# An antibody Fv against a STAS domain, one side chain at a time

An aspartate on a helix of this target sits between arginines reaching in from both chains of an antibody. Around it lie charged side chains, a loop carrying a tyrosine, and a nonpolar patch of leucine and alanine. The target is a STAS domain-containing protein from Rhodospirillales, and the binders are a ranked series of antibody Fv variants.

Target sequence: MKYELSDAGGQRVLVLRDQLTDADRAVMETVIPQLLAGGVKTVCVDLERLDYMDSAGLGMLLTMRDRAGKAGVQIRLSKPRGDVKDLLALACFDTLFTIDP

Starting design: VH: EVQLLESGGGLVQPGGSLRLSCAASGFTSNEGRMSWVRQAPGKGLEWVSSILLDSGRIYYADSVKGRFTISRDNSKNTLYLQMNSLRAEDTAVYYCARSFLIQTTPPRLKVVWGQGTTVTVSS VL: QAVLTQPASLSASPGASASLTCTLRSGFNVGNFVIYWYQQKPGSPPQYLLRYLSDSIKQQGSGVPSRFSGSKDASANAGILLISGLQSEDEADYYCMIQYGGARVFGGGTKLTVL

Folding the sequences together gives this model.
């Protein structure tokens, strides 16, 4: 997994690239506290450049949502494509997240 | 009715080139994935290449990288596969396929296949 | 070694059940992958049957009879296609497939004979 974290246009954005798989658990654990720091209220996870995700990736997004909720932060998903979009649809993530097309 | 029709197959010598086409009809959206999948005589299915219709992202099998190029025209109703530096092992039926989500609750995957076009690479 | 391994052939009687396996290579955990299944009859393109991640995350293809179902055997690191109440029209080649890093990987296929 490659990622970029920024505060652009008054919104915190996490850009994910390449793949989000079981191998990325340790990196994701370091990323989540950074997402939630500084009193933000909403974080956008930009999936447009994410090519692949496995079921561990689904679990990591759920963990992120749970921890963000405890911190009063809302997680939004943006622009899933291809196989990532298909997996999110299969798992009914539209009932758990706001997903921007 | 949603349909895909491949064309452009034929007999070609090793090192030669062919361009395959896949004409799409009956589709009401420009979402999903279009793919080329091949099947050598008496063998199984092998994925060759895909393009995501919404982002334009392109993927290739390692066996064809640098030799094959997937593309589509300006109308986005026709998919192409440019095949260069052809080898005997490229001999196969080439299928065009489109995967997309039907807007049901929950959304359901649909996959449409063409009938295939035959490529023979032989001296 | 192939990423996905399927037995080359399987035979079963009409009305019986057939269990078609798709074994992932060491280093791939079947629990992490959506297993896609395709049917191909002679002279025809493949047709999508179903996909299976777990009992709670799975999907039948449109128009695919409910006697086709997916499962997994974690101890064997394998996806399974179960066909119950076998009919003569079920005689076909069956392929499993996974998505891996933007690529798609097919198994070698199993020829199912209904005798």
């Amino acid at each position: 997994m490659k990622y970029e974290l920024s505060d652009a246009g008054g919104q915190r954005v996490l850009v994910l690239r390449d793949q989000l798989t079981d191998a990325d658990r340790a990196v994701m654990e370091t990323v989540i506290p950074q997402l939630l720091a500084g009193g933000v209220k909403t974080v956008c996870v930009d999936l447009e450049r994410l090519d692949y995700m496995d079921s561990a990736g689904l679990g990591m997004l759920l963990t992120m949502r749970d921890r963000a909720g405890k911190a009063g932060v809302q997680i939004r998903l943006s622009k899933p494509r291809g196989d990532v979009k298909d997996l999110l649809a299969l798992a009914c993530f539209d009932t758990l997240f706001t997903i921007d097309p | 009715e949603v349909q895909l029709l491949e064309s452009g197959g034929g007999l070609v010598q090793p090192g030669g080139s062919l361009r395959l086409s896949c004409a799409a009809s009956g589709f009401t959206s420009n979402e999903g994935r279009m793919s080329w999948v091949r099947q050598a005589p008496g063998k199984g299915l092998e994925w060759v290449s895909s393009i995501l219709l919404d982002s334009g992202r392109i993927y290739y099998a390692d066996s064809v990288k640098g030799r094959f190029t997937i593309s589509r025209d300006n109308s986005k109703n026709t998919l192409y596969l440019q095949m260069n530096s052809l080898r005997a092992e490229d001999t196969a039926v080439y299928y065009c396929a489109r995967s997309f989500l039907i807007q049901t609750t929950p959304p359901r995957l649909k996959v449409v296949w063409g009938q295939g076009t035959t490529v023979t690479v032989s001296s | 070694q192939a990423v996905l391994t399927q037995p080359a052939s399987l035979s079963a009687s009409p009305g019986a059940s057939a269990s078609l396996t798709c074994t992932l290579r060491s280093g791939f955990n079947v629990g992490n992958f959506v297993i896609y299944w395709y049917q191909q009859k002679p002279g025809s393109p493949p047709q999508y049957l179903l996909r299976y991640l777990s009992d709670s995350i799975k999907q039948q293809g449109s128009g695919v009879p409910s006697r086709f179902s997916g499962s997994k055997d974690a101890s064997a690191n394998a996806g399974i296609l179960l066909i119950s109440g076998l009919q003569s029209e079920d005689e076909a080649d069956y392929y499993c497939m996974i998505q891996y890093g933007g690529a798609r990987v097919f198994g070698g296929g199993t020829k199912l004979t209904v005798l």

All structures and binding effects here are computed, and it would take experiments to confirm them. Binder residues are marked HC for the heavy chain or LC for the light chain and are numbered sequentially along each. Residues without a prefix belong to the target, including that aspartate, D83. Each mutant is compared with the working design, the highest-scoring sequence up to that point.

## The heavy chain and the charged surface

HC D54Q scores below the starting design. The aspartate, in CDR-H2, rests against R81, whereas glutamine only grazes R81 and K85. Nearby, HC R57 stops packing against R49. A negative charge probably suits these basic neighbors better than a longer, neutral amide does, and the aspartate stays.

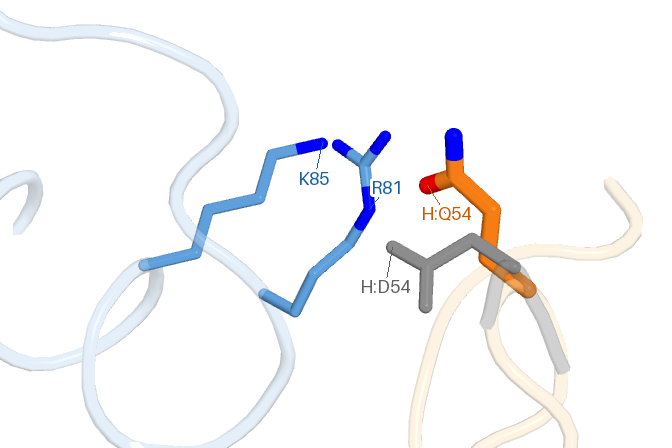
HC D54Q beside R81 and K85, with the old side chain in gray, the new one in orange and target residues in blue. Dashes in these pictures mark polar contacts in a single prediction; the text counts only contacts that most of the models share.

HC R57Q, in the same loop, is far inferior by the score. The arginine forms a salt bridge with D51 and lies against both D51 and R49, despite sharing the latter's positive charge. With glutamine, the complex has no reliable predicted arrangement, so the new contacts cannot be read. The pairing with D51 seems to be worth more than any relief from repulsion, and the arginine is retained.

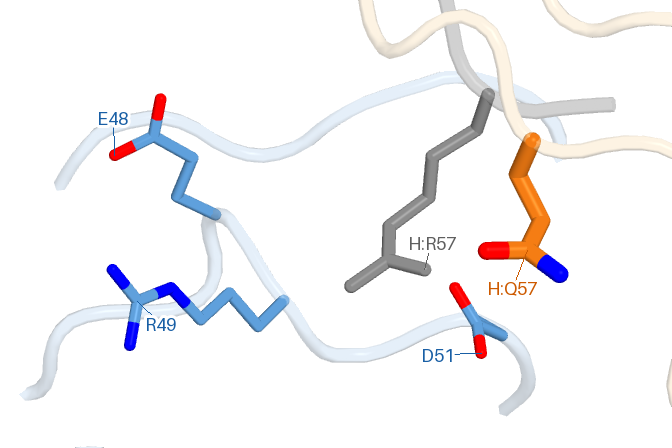
HC R57Q with target residues E48, R49 and D51.

With HC L101K, the score is essentially unchanged. This CDR-H3 leucine only brushes K85, D86 and A89, and lysine puts a positive charge near that of K85. There is little packing to lose, and a flexible lysine may be able to ease the repulsion. The working design keeps leucine.

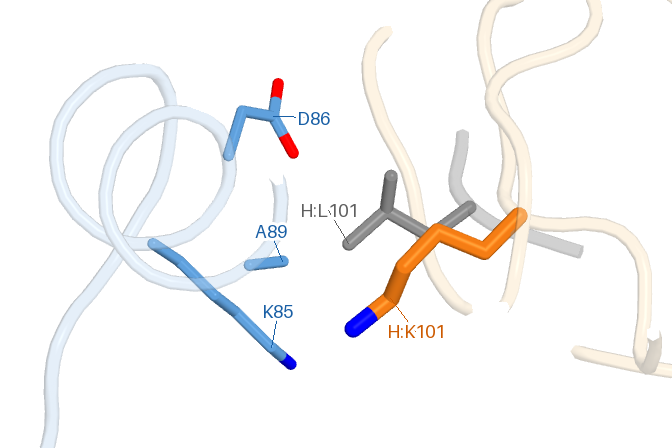
HC L101K near target residues K85, D86 and A89.

HC D54Y scores far below the working design and is dropped. Where aspartate leans on R81, the tyrosine mutant cannot be placed on the target with confidence. Losing the charge and adding a bulky ring could both contribute, though there is no dependable structure to tell them apart.

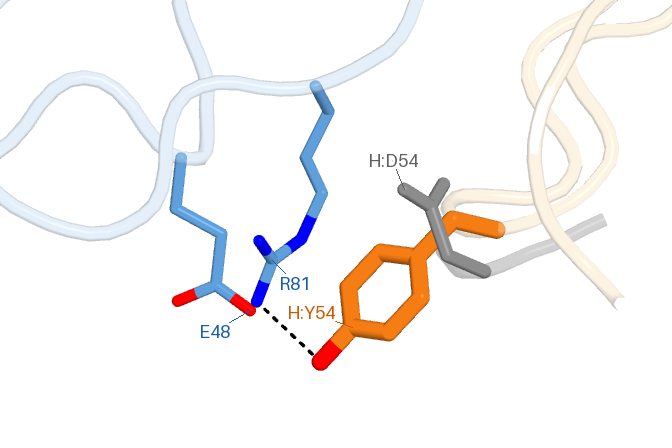
HC D54Y with target residues E48 and R81.

## Around D51, Y52 and D83

LC F33H scores above the working design. Phenylalanine at this CDR-L1 position makes only glancing contact with Y52, while histidine forms a hydrogen bond to it. Histidine keeps a flat ring but adds nitrogens that can pair with a tyrosine, a plausible source of the gain. The score rises even though HC D54 loses its packing against R81, as does HC R57 against R49 and D51. LC H33 joins the working design.

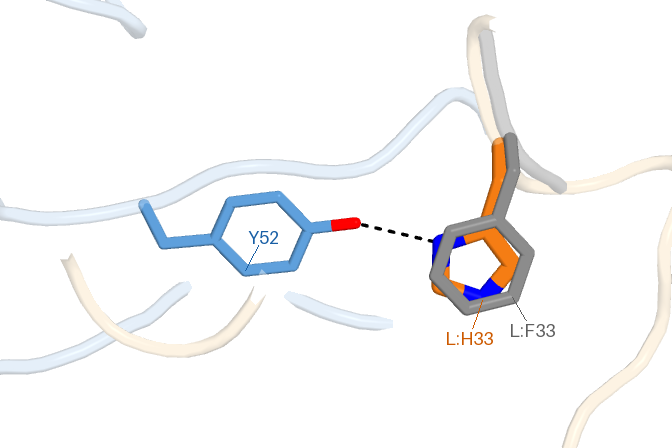
LC F33H next to the target's Y52.

LC H33W is far inferior to this new working design by the score. Tryptophan lies against Y52, but the hydrogen bond is gone. Elsewhere, HC R57 no longer sits close to the charge of R49. Since phenylalanine and tryptophan both score below histidine, the position appears to reward a compact polar ring more than aromatic surface. Histidine stays.

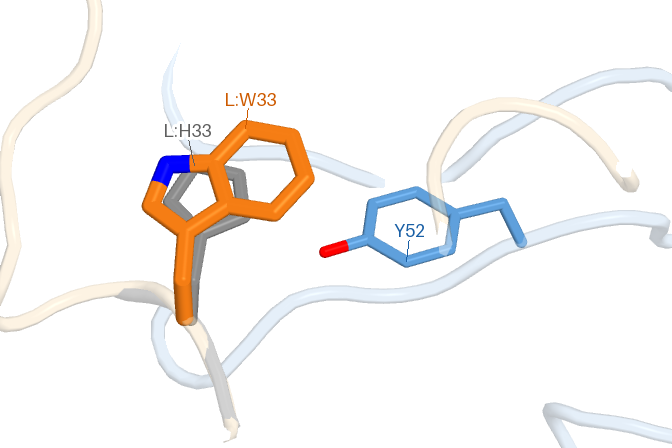
LC H33W next to the target's Y52.

HC Y59N scores below the working design. The CDR-H2 tyrosine both touches D51 and hydrogen-bonds to it, while asparagine makes no lasting contact with the target. An amide can form hydrogen bonds too, but this one is probably too short to reach. HC R57 regains its packing against D51 and moves clear of R49's charge, which does not make up the difference, so tyrosine remains.

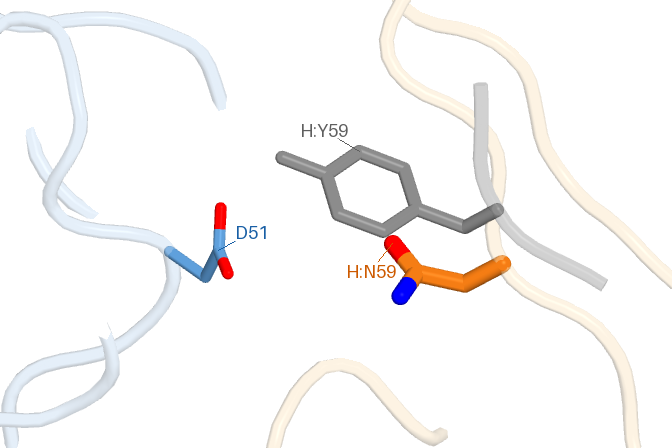
HC Y59N with target residue D51.

For HC R33E, the score falls far below that of the working design. This CDR-H1 arginine forms a salt bridge with D83, as does LC R104. Glutamate instead sets one negative charge beside another, which likely accounts for the drop. D86 picks up a hydrogen bond from LC Y36 and a salt bridge from LC R51, and HC R57 again leaves R49's charge. None of this rescues the mutant, and it is set aside.

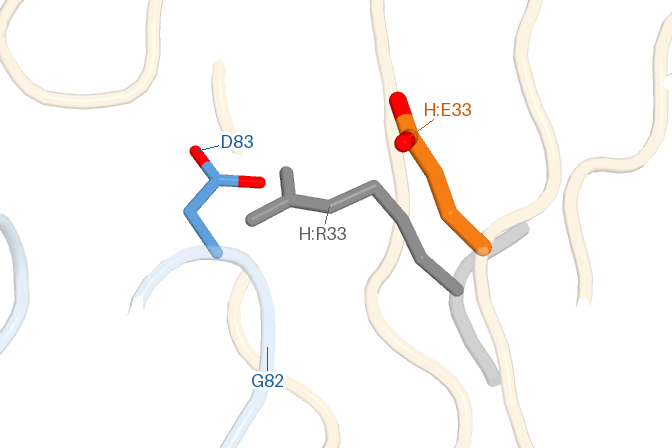
HC R33E with target residues G82 and D83.

## CDR-L1 beside D22 and S55

LC N32L is superior by the score. Asparagine sits against the target's D54, and its backbone hydrogen-bonds to the backbone of S55. Leucine preserves both interactions and also reaches D22.

A nonpolar residue beside aspartates may look odd, but it can pack against their carbon atoms, and a backbone hydrogen bond needs no polar side chain. The added packing is a reasonable explanation. HC R57 also moves away from R49's charge, although that happens in lower-scoring mutants too. LC L32 is carried forward alongside LC H33.

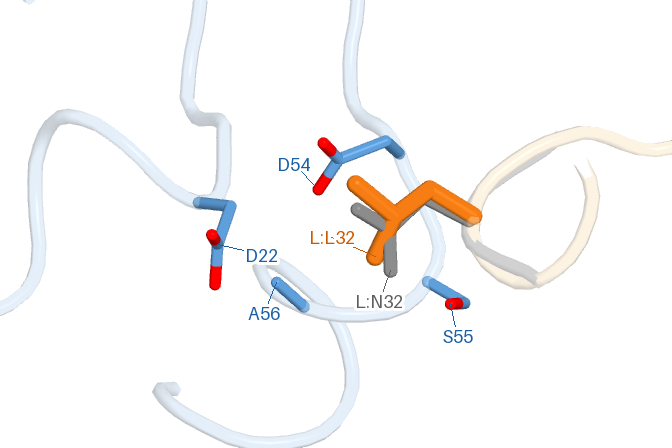
LC N32L among target residues D22, D54, S55 and A56.

## The heavy chain from R81 to A89

HC L101Y scores about level with the working design. Leucine skims D86 and A89, whereas tyrosine settles against both and hydrogen-bonds to D86. HC R33 gains a salt bridge to D86 as well. The contacts do not explain why this fuller interface earns nothing, but together with the lysine result it suggests a tolerant position. Leucine is kept.

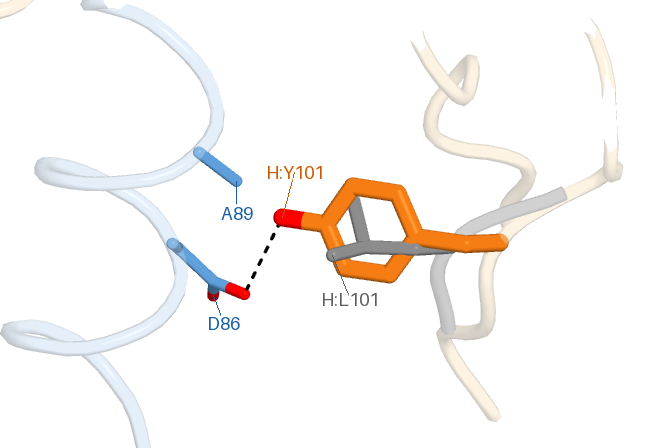
HC L101Y with target residues D86 and A89.

HC R33I lands far below the working design in score. Isoleucine cannot replace the arginine's salt bridge to D83, and no trustworthy model of the complex emerges. An acidic and a nonpolar replacement both fare badly, so simply avoiding repulsion seems insufficient: D83 appears to need a positive partner here. The arginine stays.

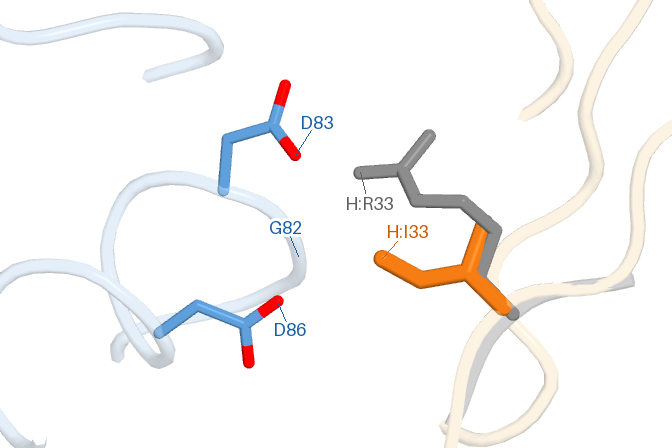
HC R33I, laid onto the earlier design's pose, with target residues G82, D83 and D86.

HC D54Y, now tested with LC H33 and LC L32 in place, is again far inferior by the score. In this background the aspartate only brushes R81 and K85. Tyrosine presses against E48 and R81 and hydrogen-bonds to E48, while HC R57 gains packing with D51 and HC L101 with D86.

There are losses too. HC L52 comes away from G82, HC P106 leaves C92, and LC Q99 loses its hydrogen bond to D83. The ring may win its local contacts by disturbing the wider fit, and like glutamine it removes a negative charge near R81. It is not adopted.

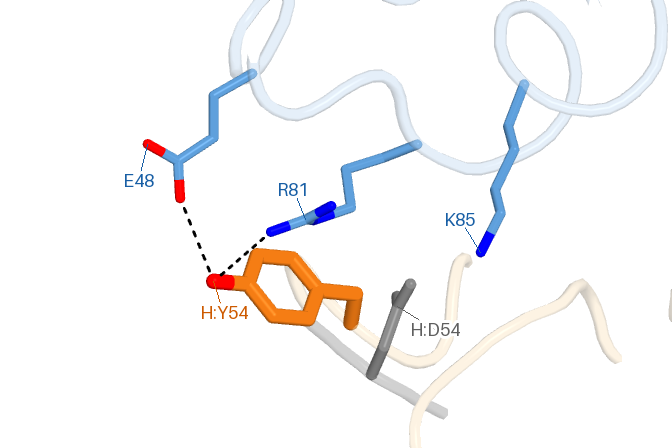
HC D54Y with target residues E48, R81 and K85.

HC E31Y scores below the working design. The CDR-H1 glutamate forms a salt bridge with K85, while tyrosine finds no consistent partner on the target. HC L101 packs more closely against A89, but this apparently cannot offset the lost charge pair. Glutamate remains.

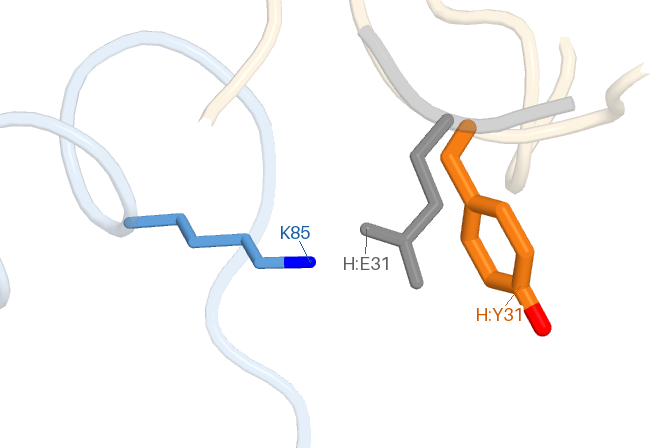
HC E31Y with target residue K85.

## The light chain at S55, L90 and D83

LC G31N leaves the score about where it is. The CDR-L1 glycine hydrogen-bonds to S55 through its backbone, and asparagine does the same. The new side chain adds no contact, which fits the neutral result. The working design keeps glycine.

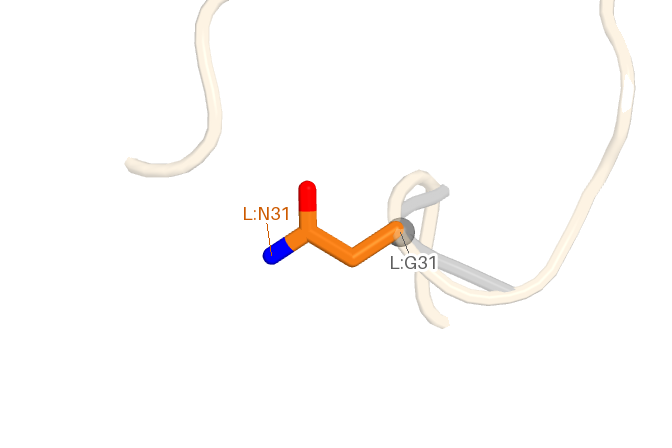
LC G31N, with no target residue close enough to be drawn.

By the score, LC L53T is inferior. This CDR-L2 leucine rests against S55, while the shorter threonine only grazes S55 and L90. The backbone hydrogen bond from LC G31 to S55 also disappears. Although threonine might seem a natural partner for serine, leucine's reach appears to matter more, perhaps by helping to seat S55 against the neighboring loop. Leucine stays.

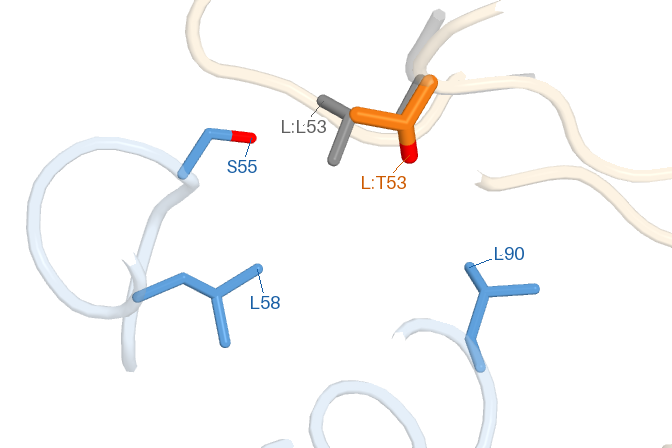
LC L53T with target residues S55, L58 and L90.

LC V34F scores far below the working design. Valine contacts L90, a nonpolar side chain that LC R51 and LC I57 also surround. With phenylalanine, the predicted placement of the antibody becomes uncertain. The likeliest reading is that the ring is too large for a space valine already fills, and the substitution is discarded.

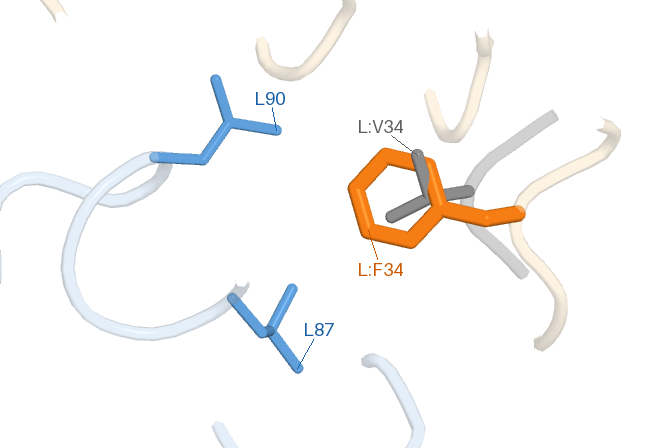
LC V34F with target residues L87 and L90.

LC Q99P scores above the working design and is kept. The CDR-L3 glutamine touches Y52 and D83, hydrogen-bonding to D83 and, through its backbone, to Y52. Proline retains only the packing against D83. Elsewhere, HC D54 returns to R81, HC L101 settles against A89, and LC R51 gains a hydrogen bond to the backbone of D86.

The local contacts alone do not explain the gain. Proline restricts the backbone, so it may hold the loop in a shape that lets the rest of the interface fit more closely.

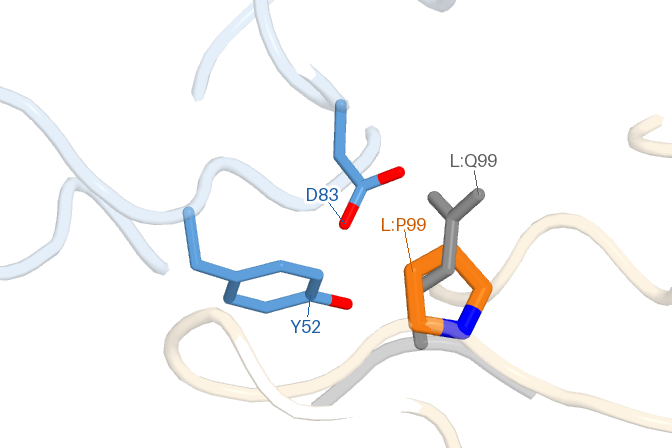
LC Q99P with target residues Y52 and D83.

## The whole interface

The best design of the series carries LC N32L + LC F33H + LC Q99P. It scores far above the starting design, and its interface is predicted with confidence.

Final design: VH: EVQLLESGGGLVQPGGSLRLSCAASGFTSNEGRMSWVRQAPGKGLEWVSSILLDSGRIYYADSVKGRFTISRDNSKNTLYLQMNSLRAEDTAVYYCARSFLIQTTPPRLKVVWGQGTTVTVSS VL: QAVLTQPASLSASPGASASLTCTLRSGFNVGLHVIYWYQQKPGSPPQYLLRYLSDSIKQQGSGVPSRFSGSKDASANAGILLISGLQSEDEADYYCMIPYGGARVFGGGTKLTVL

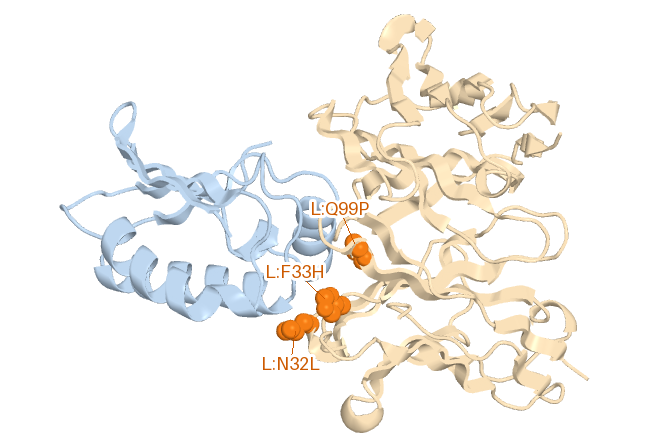
The final complex, with the target in pale blue, the binder in pale orange and the side chains that differ from the start as orange spheres.

## What this target wants from a binder

On the heavy chain, the predictions favor complementary charges with enough reach. HC R33 pairs with D83, which LC R104 also engages, and HC R57 pairs with D51, supported by a hydrogen bond from HC Y59. A small acidic residue is preferred at HC 54, where aspartate forms a salt bridge with R81 in the final model. Glutamate is preferred over tyrosine at HC 31, although its bridge to K85 is not among the final contacts.

On the light chain, they favor side chains of well-matched size. These are leucine at LC 32 against the target's D22 and D54, a hydrogen-bonding histidine at LC 33 for Y52, a compact valine at LC 34 for L90, leucine at LC 53 for S55, and proline at LC 99 beside D83. HC 101 and LC 31 accept the substitutions tested with little change.

For predicted binding, the main things to avoid are removing the positive charge at HC 33 or HC 57 and placing bulky aromatic rings at HC 54, LC 33 or LC 34. Shortening HC Y59 or LC L53 carries a smaller but clear cost. Extra contacts at one position are no guarantee of a higher score, so each substitution is best judged by how the whole modelled interface responds.